# Edits to a minibinder against the bacterial UPF0301 protein CL928_12710

The target surface considered here, on the bacterial UPF0301 protein CL928_12710, consisted mostly of loops, together with a short stretch of helix and one strand residue. It mixed aromatic and aliphatic side chains with prolines, glycines and several polar or acidic groups. All structures and outcomes below were computed with a structural model, and although plausible, they have not been checked by experiment.

Target sequence: MGYSGLLIASPQMVDVFFAKTVILLCDYNEDGALGIVVNRTTELHPDEVLEQMDVSDGGGIRSPVLWGGPVQPGAVFLTYSRAPEGMPSAAEGEDSEPVFDLGPRLQVSPSREVIRAVSADHGNPGAFLSLGYAGWGAGQLDEEIQSGSWIFTEVEPAALFGVAADDLYDYCIDKLGVGEHQLWMMPIDE

Starting 65-residue binder: MSREEFYIRVILRIFLELLRPYGIDLNDDGEEEVLRLFKELYDADPEAFTGEALLDIIRSVLRRQ

Here is the predicted structure of the unmutated complex.
Amino acid sequence: MGYSGLLIASPQMVDVFFAKTVILLCDYNEDGALGIVVNRTTELHPDEVLEQMDVSDGGGIRSPVLWGGPVQPGAVFLTYSRAPEGMPSAAEGEDSEPVFDLGPRLQVSPSREVIRAVSADHGNPGAFLSLGYAGWGAGQLDEEIQSGSWIFTEVEPAALFGVAADDLYDYCIDKLGVGEHQLWMMPIDE
Amino acid sequence: MSREEFYIRVILRIFLELLRPYGIDLNDDGEEEVLRLFKELYDADPEAFTGEALLDIIRSVLRRQ
């Protein structure tokens, strides 16, 4: 099973790509990590991305399209809370397309078939598209966490789909108790 | 609009928004020049098509303004 969680940029991080970001880790292991920035919106409507993929817009994906990170800016990922009924798993329908199963109410997939099915599912409680991703080589994310560049925490799927992208960073910081401890800490940010 | 041009425009808009708090703002001619240069980069080497490359291009165009 892949290791998942959220990375929350340390308040002292000033990197233009990653300052005040929240990143959903999709995969994190000895060979590296893959994550999706989940709190930076684009001005694209989902139908623009779906059109570029030749997917009919069924109206089930309604959140603004996000910028997921600087790697492969044309890579499209869907983050969604629930597979539509009757949708085949990756093992049943699209053997070469991964689904990152991050918990009972959280999946991420680049699969056109998954994106089409979720787009047609008007009852889905949460789904959004993102462009690009963040990547780390072997040991790199471990070092960045140890140096205090990222705060690693458990993912809260309800907040991911329910808190507006522009509010998500502050929501995560407040939940960690950093507002109570801001004189303290942030933590050990070198 | 080609798929590549679509994504280049998206990325440019993202980085202009990220740079706005730093007082960095391109005029219409500057935005057009950045788009042209970034598309040339993509056509020459899609692997070089990164956010850092776009930021370097933006800096270059700003110095000429």

Each variant was made from, and compared with, the best design so far, called the reference. The starting design was the first reference.

1. The variant had aspartate in place of binder Phe15, in helix 1, and tryptophan in place of Phe49, in a loop. Neither phenylalanine had assignable contacts, because the model could not place the starting design reliably on the target. Predicted binding was reduced, and the edits were dropped. The variant also lacked a reliable placement, so no contacts explained the result.

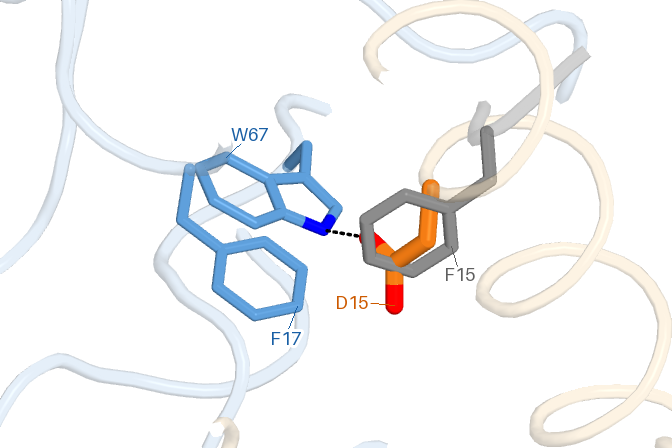
Aspartate in place of binder Phe15, with the old side chain gray, the new one orange, and target Phe17 and Trp67 blue. Throughout, dashed lines are the polar contacts of just the one model drawn; the discussion ignores those that don't recur across predictions.

2. Binder helix 1 received asparagine in place of Phe6, alanine in place of Tyr7, tyrosine in place of Val10 and leucine in place of Ile14. The original residues had no dependable contacts. This variant underperformed in silico and was discarded. Its position on the target was likewise uncertain, and the loss could not be traced to any one edit.

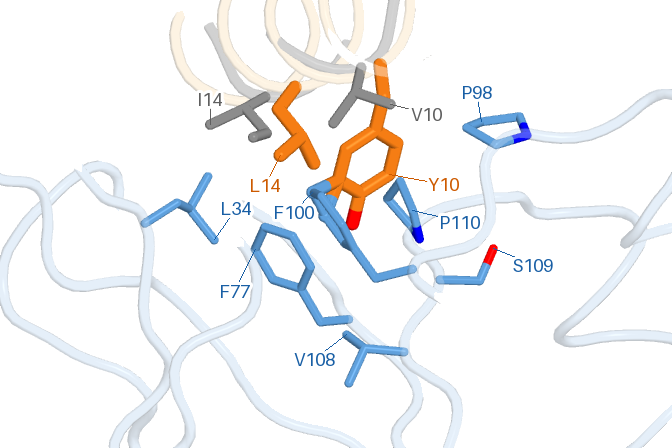
Leucine in place of binder Ile14 and tyrosine in place of Val10, with the old binder laid onto the new pose and target residues including Leu34, Phe77 and Phe100.

3. Alanine was put in place of binder Ile14 and valine in place of Leu19, two helix 1 residues without established partners. The pair was predicted to weaken binding, and the starting design remained the reference. Again no trustworthy complex emerged. Both edits removed hydrophobic bulk, which may have cost packing within the binder or against the target.

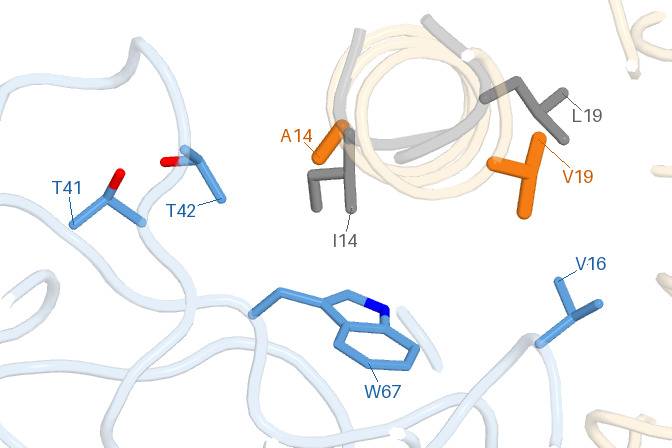
Alanine in place of binder Ile14 and valine in place of Leu19, with target Val16, Thr41, Thr42 and Trp67.

4. The variant had glutamine in place of binder Glu17, in helix 1, and aspartate in place of Thr50, in a loop. Neither old residue had assignable contacts. Predicted binding was greatly improved, and the variant became the reference. The binder now took a defined position, in which its Gln17 hydrogen-bonded to the backbone of target Thr41 and Glu43 and lay against Thr42. Binder Asp50 only grazed target Pro70 and Pro73. Unlike glutamate, glutamine can donate hydrogen bonds and brings no negative charge toward target Glu43. This may explain the gain, although the edits were not tested separately.

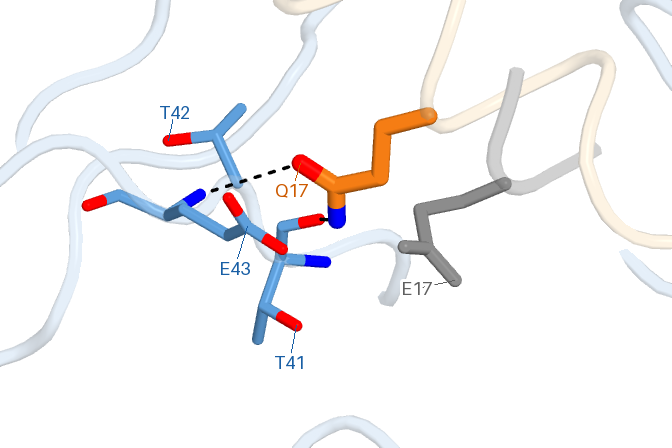
Glutamine in place of binder Glu17, with target Thr41, Thr42 and Glu43.

5. Binder helix 1 received valine in place of Phe6, which had contacted target Glu48 and Gln52, and methionine in place of Tyr7, which had contacted target Gln52 and Val76. The variant outperformed the reference in silico and replaced it. Binder Val6 still met target Gln52, Met7 reached target Gly74, and the unedited Ile14 gained contact with target Leu44. Exchanging two rigid rings for smaller or more flexible side chains may have let the helix settle more closely.

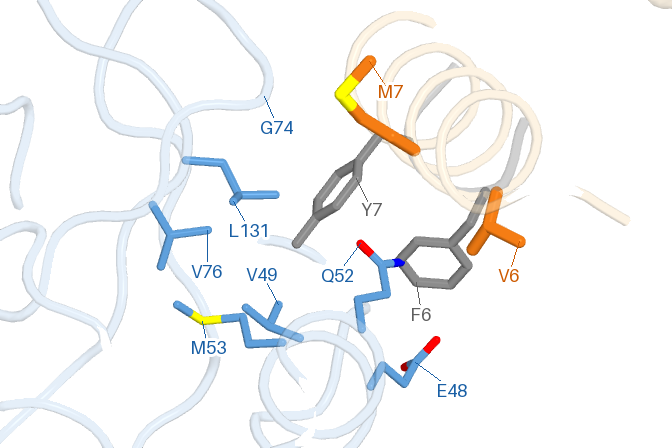
Methionine in place of binder Tyr7 and valine in place of Phe6, with target residues including Glu48, Gln52, Gly74 and Val76.

6. The single edit was tyrosine in place of binder Phe15, a helix 1 residue that had rested against target Phe17. It was predicted to strengthen binding and was carried forward. Tyr15 kept that contact and both packed against and hydrogen-bonded to target Trp67, while binder Leu54 came into contact with target Pro73. The added hydroxyl probably supplied a polar anchor without sacrificing aromatic packing.

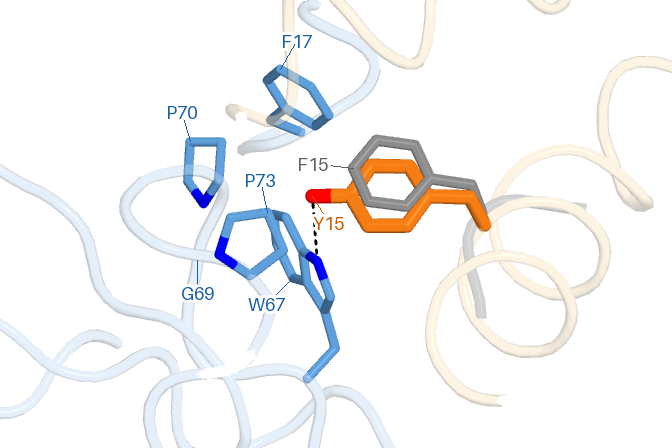
Tyrosine in place of binder Phe15, with target Phe17, Trp67, Gly69, Pro70 and Pro73.

7. Asparagine was put in place of both binder Tyr15, in helix 1, and Leu55, in helix 3. Both had contacted target Phe17, and the tyrosine had also engaged target Trp67. Predicted binding was sharply reduced, and the reference stood. The model could no longer place the binder with confidence. Short polar side chains probably could not cover these aromatic target residues, although the share of each edit was unknown.

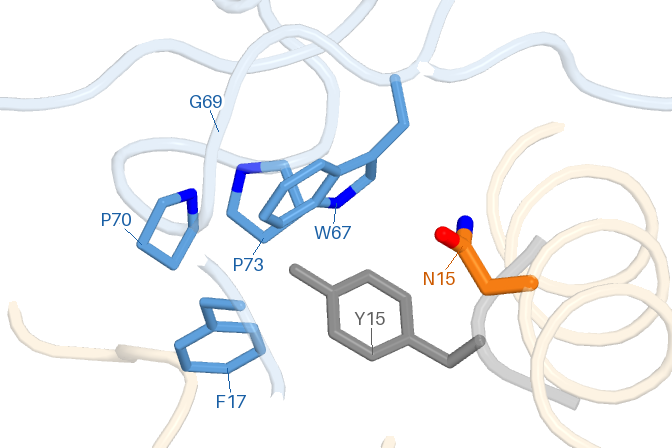
Asparagine in place of binder Tyr15, with the variant laid onto the earlier design's pose and target residues including Phe17 and Trp67.

8. Binder helix 1 received leucine in place of Val10, methionine in place of Leu18, glutamate in place of Pro21 and glutamine in place of Tyr22. Val10 had touched target Leu44, Leu18 target Trp67, and Tyr22 target Val16, while Pro21 had no consistent partner. Predicted binding was improved, and all four edits entered the reference. Leu10 spanned target Leu44 and Glu48, Met18 covered target Val16, Phe17 and Trp67, and binder Ile11 picked up target Gly74. Glu21 and Gln22 made no lasting contact with the target. The longer side chains at 10 and 18 may have filled the interface better, and losing the proline may have steadied the helix, but no edit was isolated.

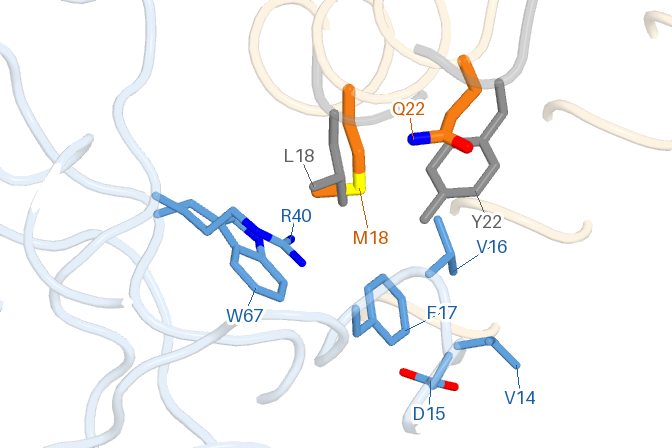
Methionine in place of binder Leu18 and glutamine in place of Tyr22, with target residues including Val16, Phe17 and Trp67.

9. Binder helix 3 received glutamine in place of Glu52, which had lain against target Phe17, and tyrosine in place of Arg59, which had brushed target Val16. Predicted binding was essentially unchanged, so the reference was kept. Gln52 met target Phe17 only faintly, Tyr59 found no stable partner, and binder Arg13 gained contact with target Leu44. The edited positions appeared peripheral, or else small losses and gains cancelled.

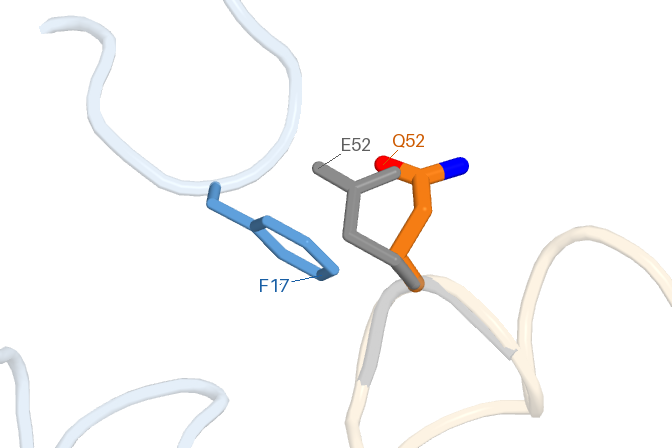
Glutamine in place of binder Glu52, with target Phe17.

10. The variant had alanine in place of binder Gly51 and glutamate in place of Leu55, both in helix 3. Gly51 had formed a backbone-to-backbone hydrogen bond with target Pro70, and Leu55 had packed against target Phe17. The variant underperformed by a wide margin in silico and was dropped. Ala51 preserved the hydrogen bond and added packing with target Phe17 and Pro70, but Glu55 merely skimmed target Val16 and Phe17. Binder Glu52 lost target Phe17, while Arg13 gained target Leu44. Trading leucine for a charge beside a hydrophobic patch was a likely cause, in keeping with variant 7, although the alanine methyl could also have shifted the helix.

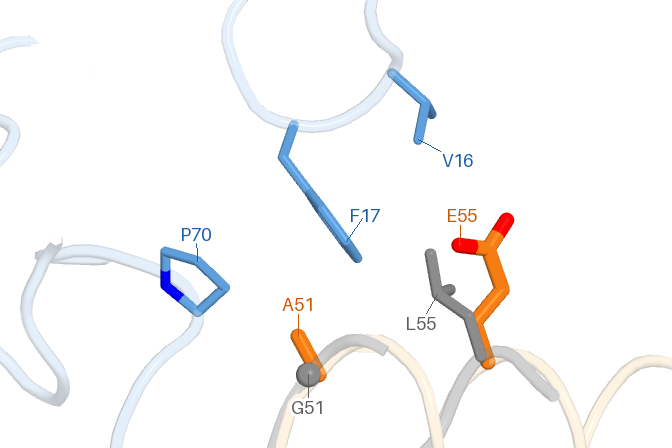
Alanine in place of binder Gly51 and glutamate in place of Leu55, with target Val16, Phe17 and Pro70.

11. The single edit was leucine in place of binder Phe49, a loop residue that had rested against target Pro73. It was predicted to weaken binding and was not retained. Leu49 scarcely reached the proline. Aromatic rings often stack well on proline, and the smaller aliphatic side chain probably could not offer an equivalent face.

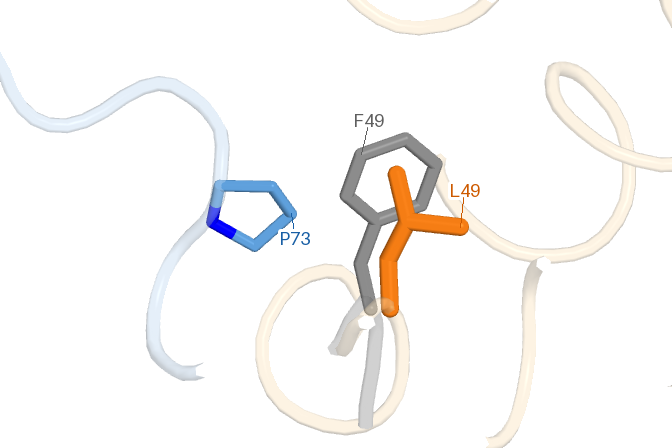
Leucine in place of binder Phe49, with target Pro73.

12. Valine was put in place of binder Ile11, in helix 1, which had contacted target Pro73 and Gly74. The variant performed about as well as the reference in silico, and isoleucine stayed. Val11 kept target Pro73 but not Gly74. Elsewhere, binder Leu10 gained target Val49, Arg13 gained target Leu44, and Met7 lost a contact it had by then with target Gln52. This repacking may have offset the missing methyl group.

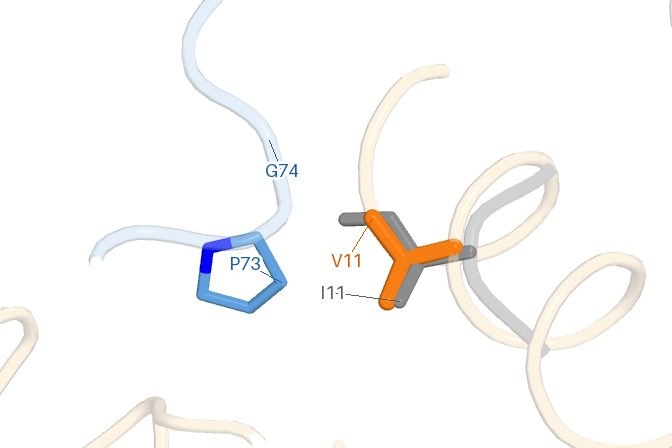
Valine in place of binder Ile11, with target Pro73 and Gly74.

13. The variant had methionine in place of binder Asp50, in a loop, and lysine in place of Glu52, in helix 3. Asp50 had grazed target Pro70 and Pro73, and Glu52 had lain against target Phe17. Predicted binding was greatly reduced, and neither edit was kept. Met50 made only glancing contact with target Pro70, Val71 and Pro73, as did Lys52 with target Phe17. The contacts did not explain so large a loss, since Gln52 had loosened similarly in variant 9 without a net penalty. Acidic residues near the start of a helix often stabilize it, so these edits may have disturbed the geometry around binder Gly51.

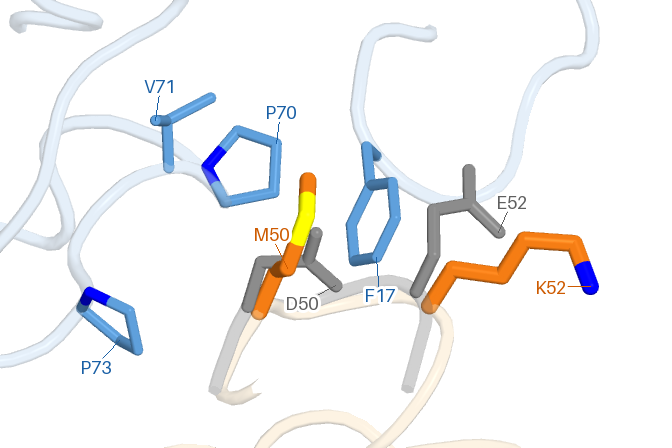
Methionine in place of binder Asp50 and lysine in place of Glu52, with target Phe17, Pro70, Val71 and Pro73.

14. Binder helix 1 received tyrosine in place of Arg13 and arginine in place of Tyr15. Arg13 had formed a salt bridge with target Glu48, and Tyr15 had packed against target Phe17 and Trp67, hydrogen-bonding to the latter. The edits were predicted to weaken binding severely and were discarded. No reliable placement remained. Losing the salt bridge, bringing a charge into the aromatic patch, or both could have been responsible.

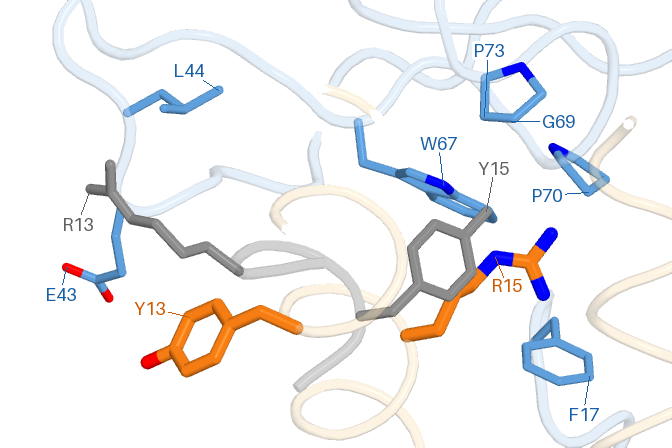
Arginine in place of binder Tyr15 and tyrosine in place of Arg13, with target residues including Phe17, Glu43, Leu44 and Trp67.

15. Asparagine was put in place of binder Gln17, in helix 1, and tyrosine in place of the loop residue Phe49. In the reference, Gln17 lay against target Glu43 and Phe49 against target Pro73. The variant underperformed in silico, leaving the reference in place. Tyr49 maintained the proline contact, whereas Asn17 hardly reached target Glu43. The shorter amide was the more evident explanation, but a cost from the tyrosine hydroxyl could not be excluded.

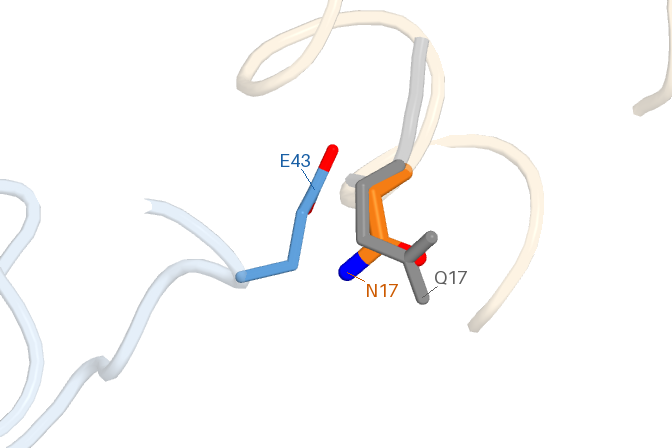
Asparagine in place of binder Gln17, with target Glu43.

16. The single edit was threonine in place of binder Val6, a helix 1 residue that had touched target Gln52. Predicted binding was about the same, and valine was retained. Thr6 made the same contact, and binder Arg13 gained target Leu44. Beside a polar target residue, this position apparently accepted either small branched side chain.

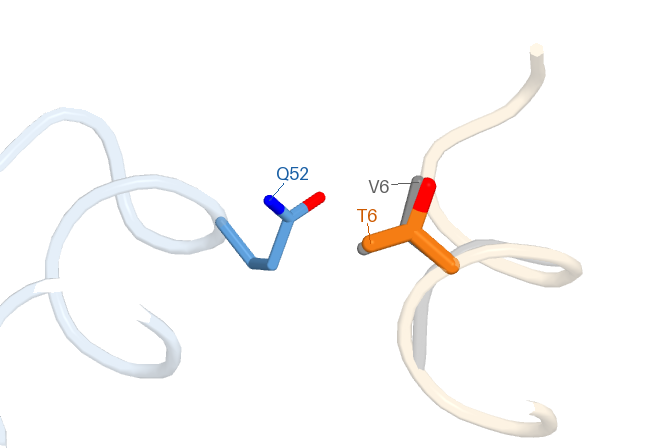
Threonine in place of binder Val6, with target Gln52.

The best design overall was variant 8, which also carried the edits of variants 4, 5 and 6. It far outperformed the starting design in silico, and its interface was modelled with confidence.

Final binder: MSREEVMIRLILRIYLQMLREQGIDLNDDGEEEVLRLFKELYDADPEAFDGEALLDIIRSVLRRQ

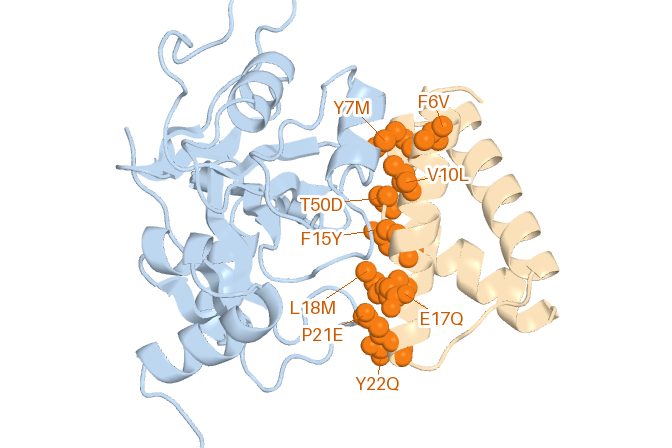
The whole final complex, with the target pale blue, the binder pale orange, and the side chains that differ from the start as orange spheres.

The predictions favored a binder that covered target Val16, Phe17 and Trp67 with large, uncharged side chains. These were tyrosine at binder position 15, for its ring and hydrogen bond, methionine at 18 and leucine at 55. Binder Ile14 extended this core across target Thr42, Leu44, Trp67 and Leu131, with Leu10 alongside. The target loop from Pro70 to Gly74 was held by the backbone of binder Gly51 and the hydrophobic side chains of Met7, Ile11, Phe49 and Leu54. Phenylalanine was preferred to leucine at 49, while valine was tolerated at 11.

At the polar rim, the favored design had glutamine at binder position 17 beside target Glu43, a small branched residue at 6, and arginines at 3 and 13 paired with target Asp54 and Glu48, respectively. The predictions disfavored charged or short polar residues at binder positions 15 and 55, tyrosine at 13, asparagine at 17, and methionine at 50 together with lysine at 52. Each of these cautions came from combined edits, and those for positions 15 and 55 had the support of more than one variant.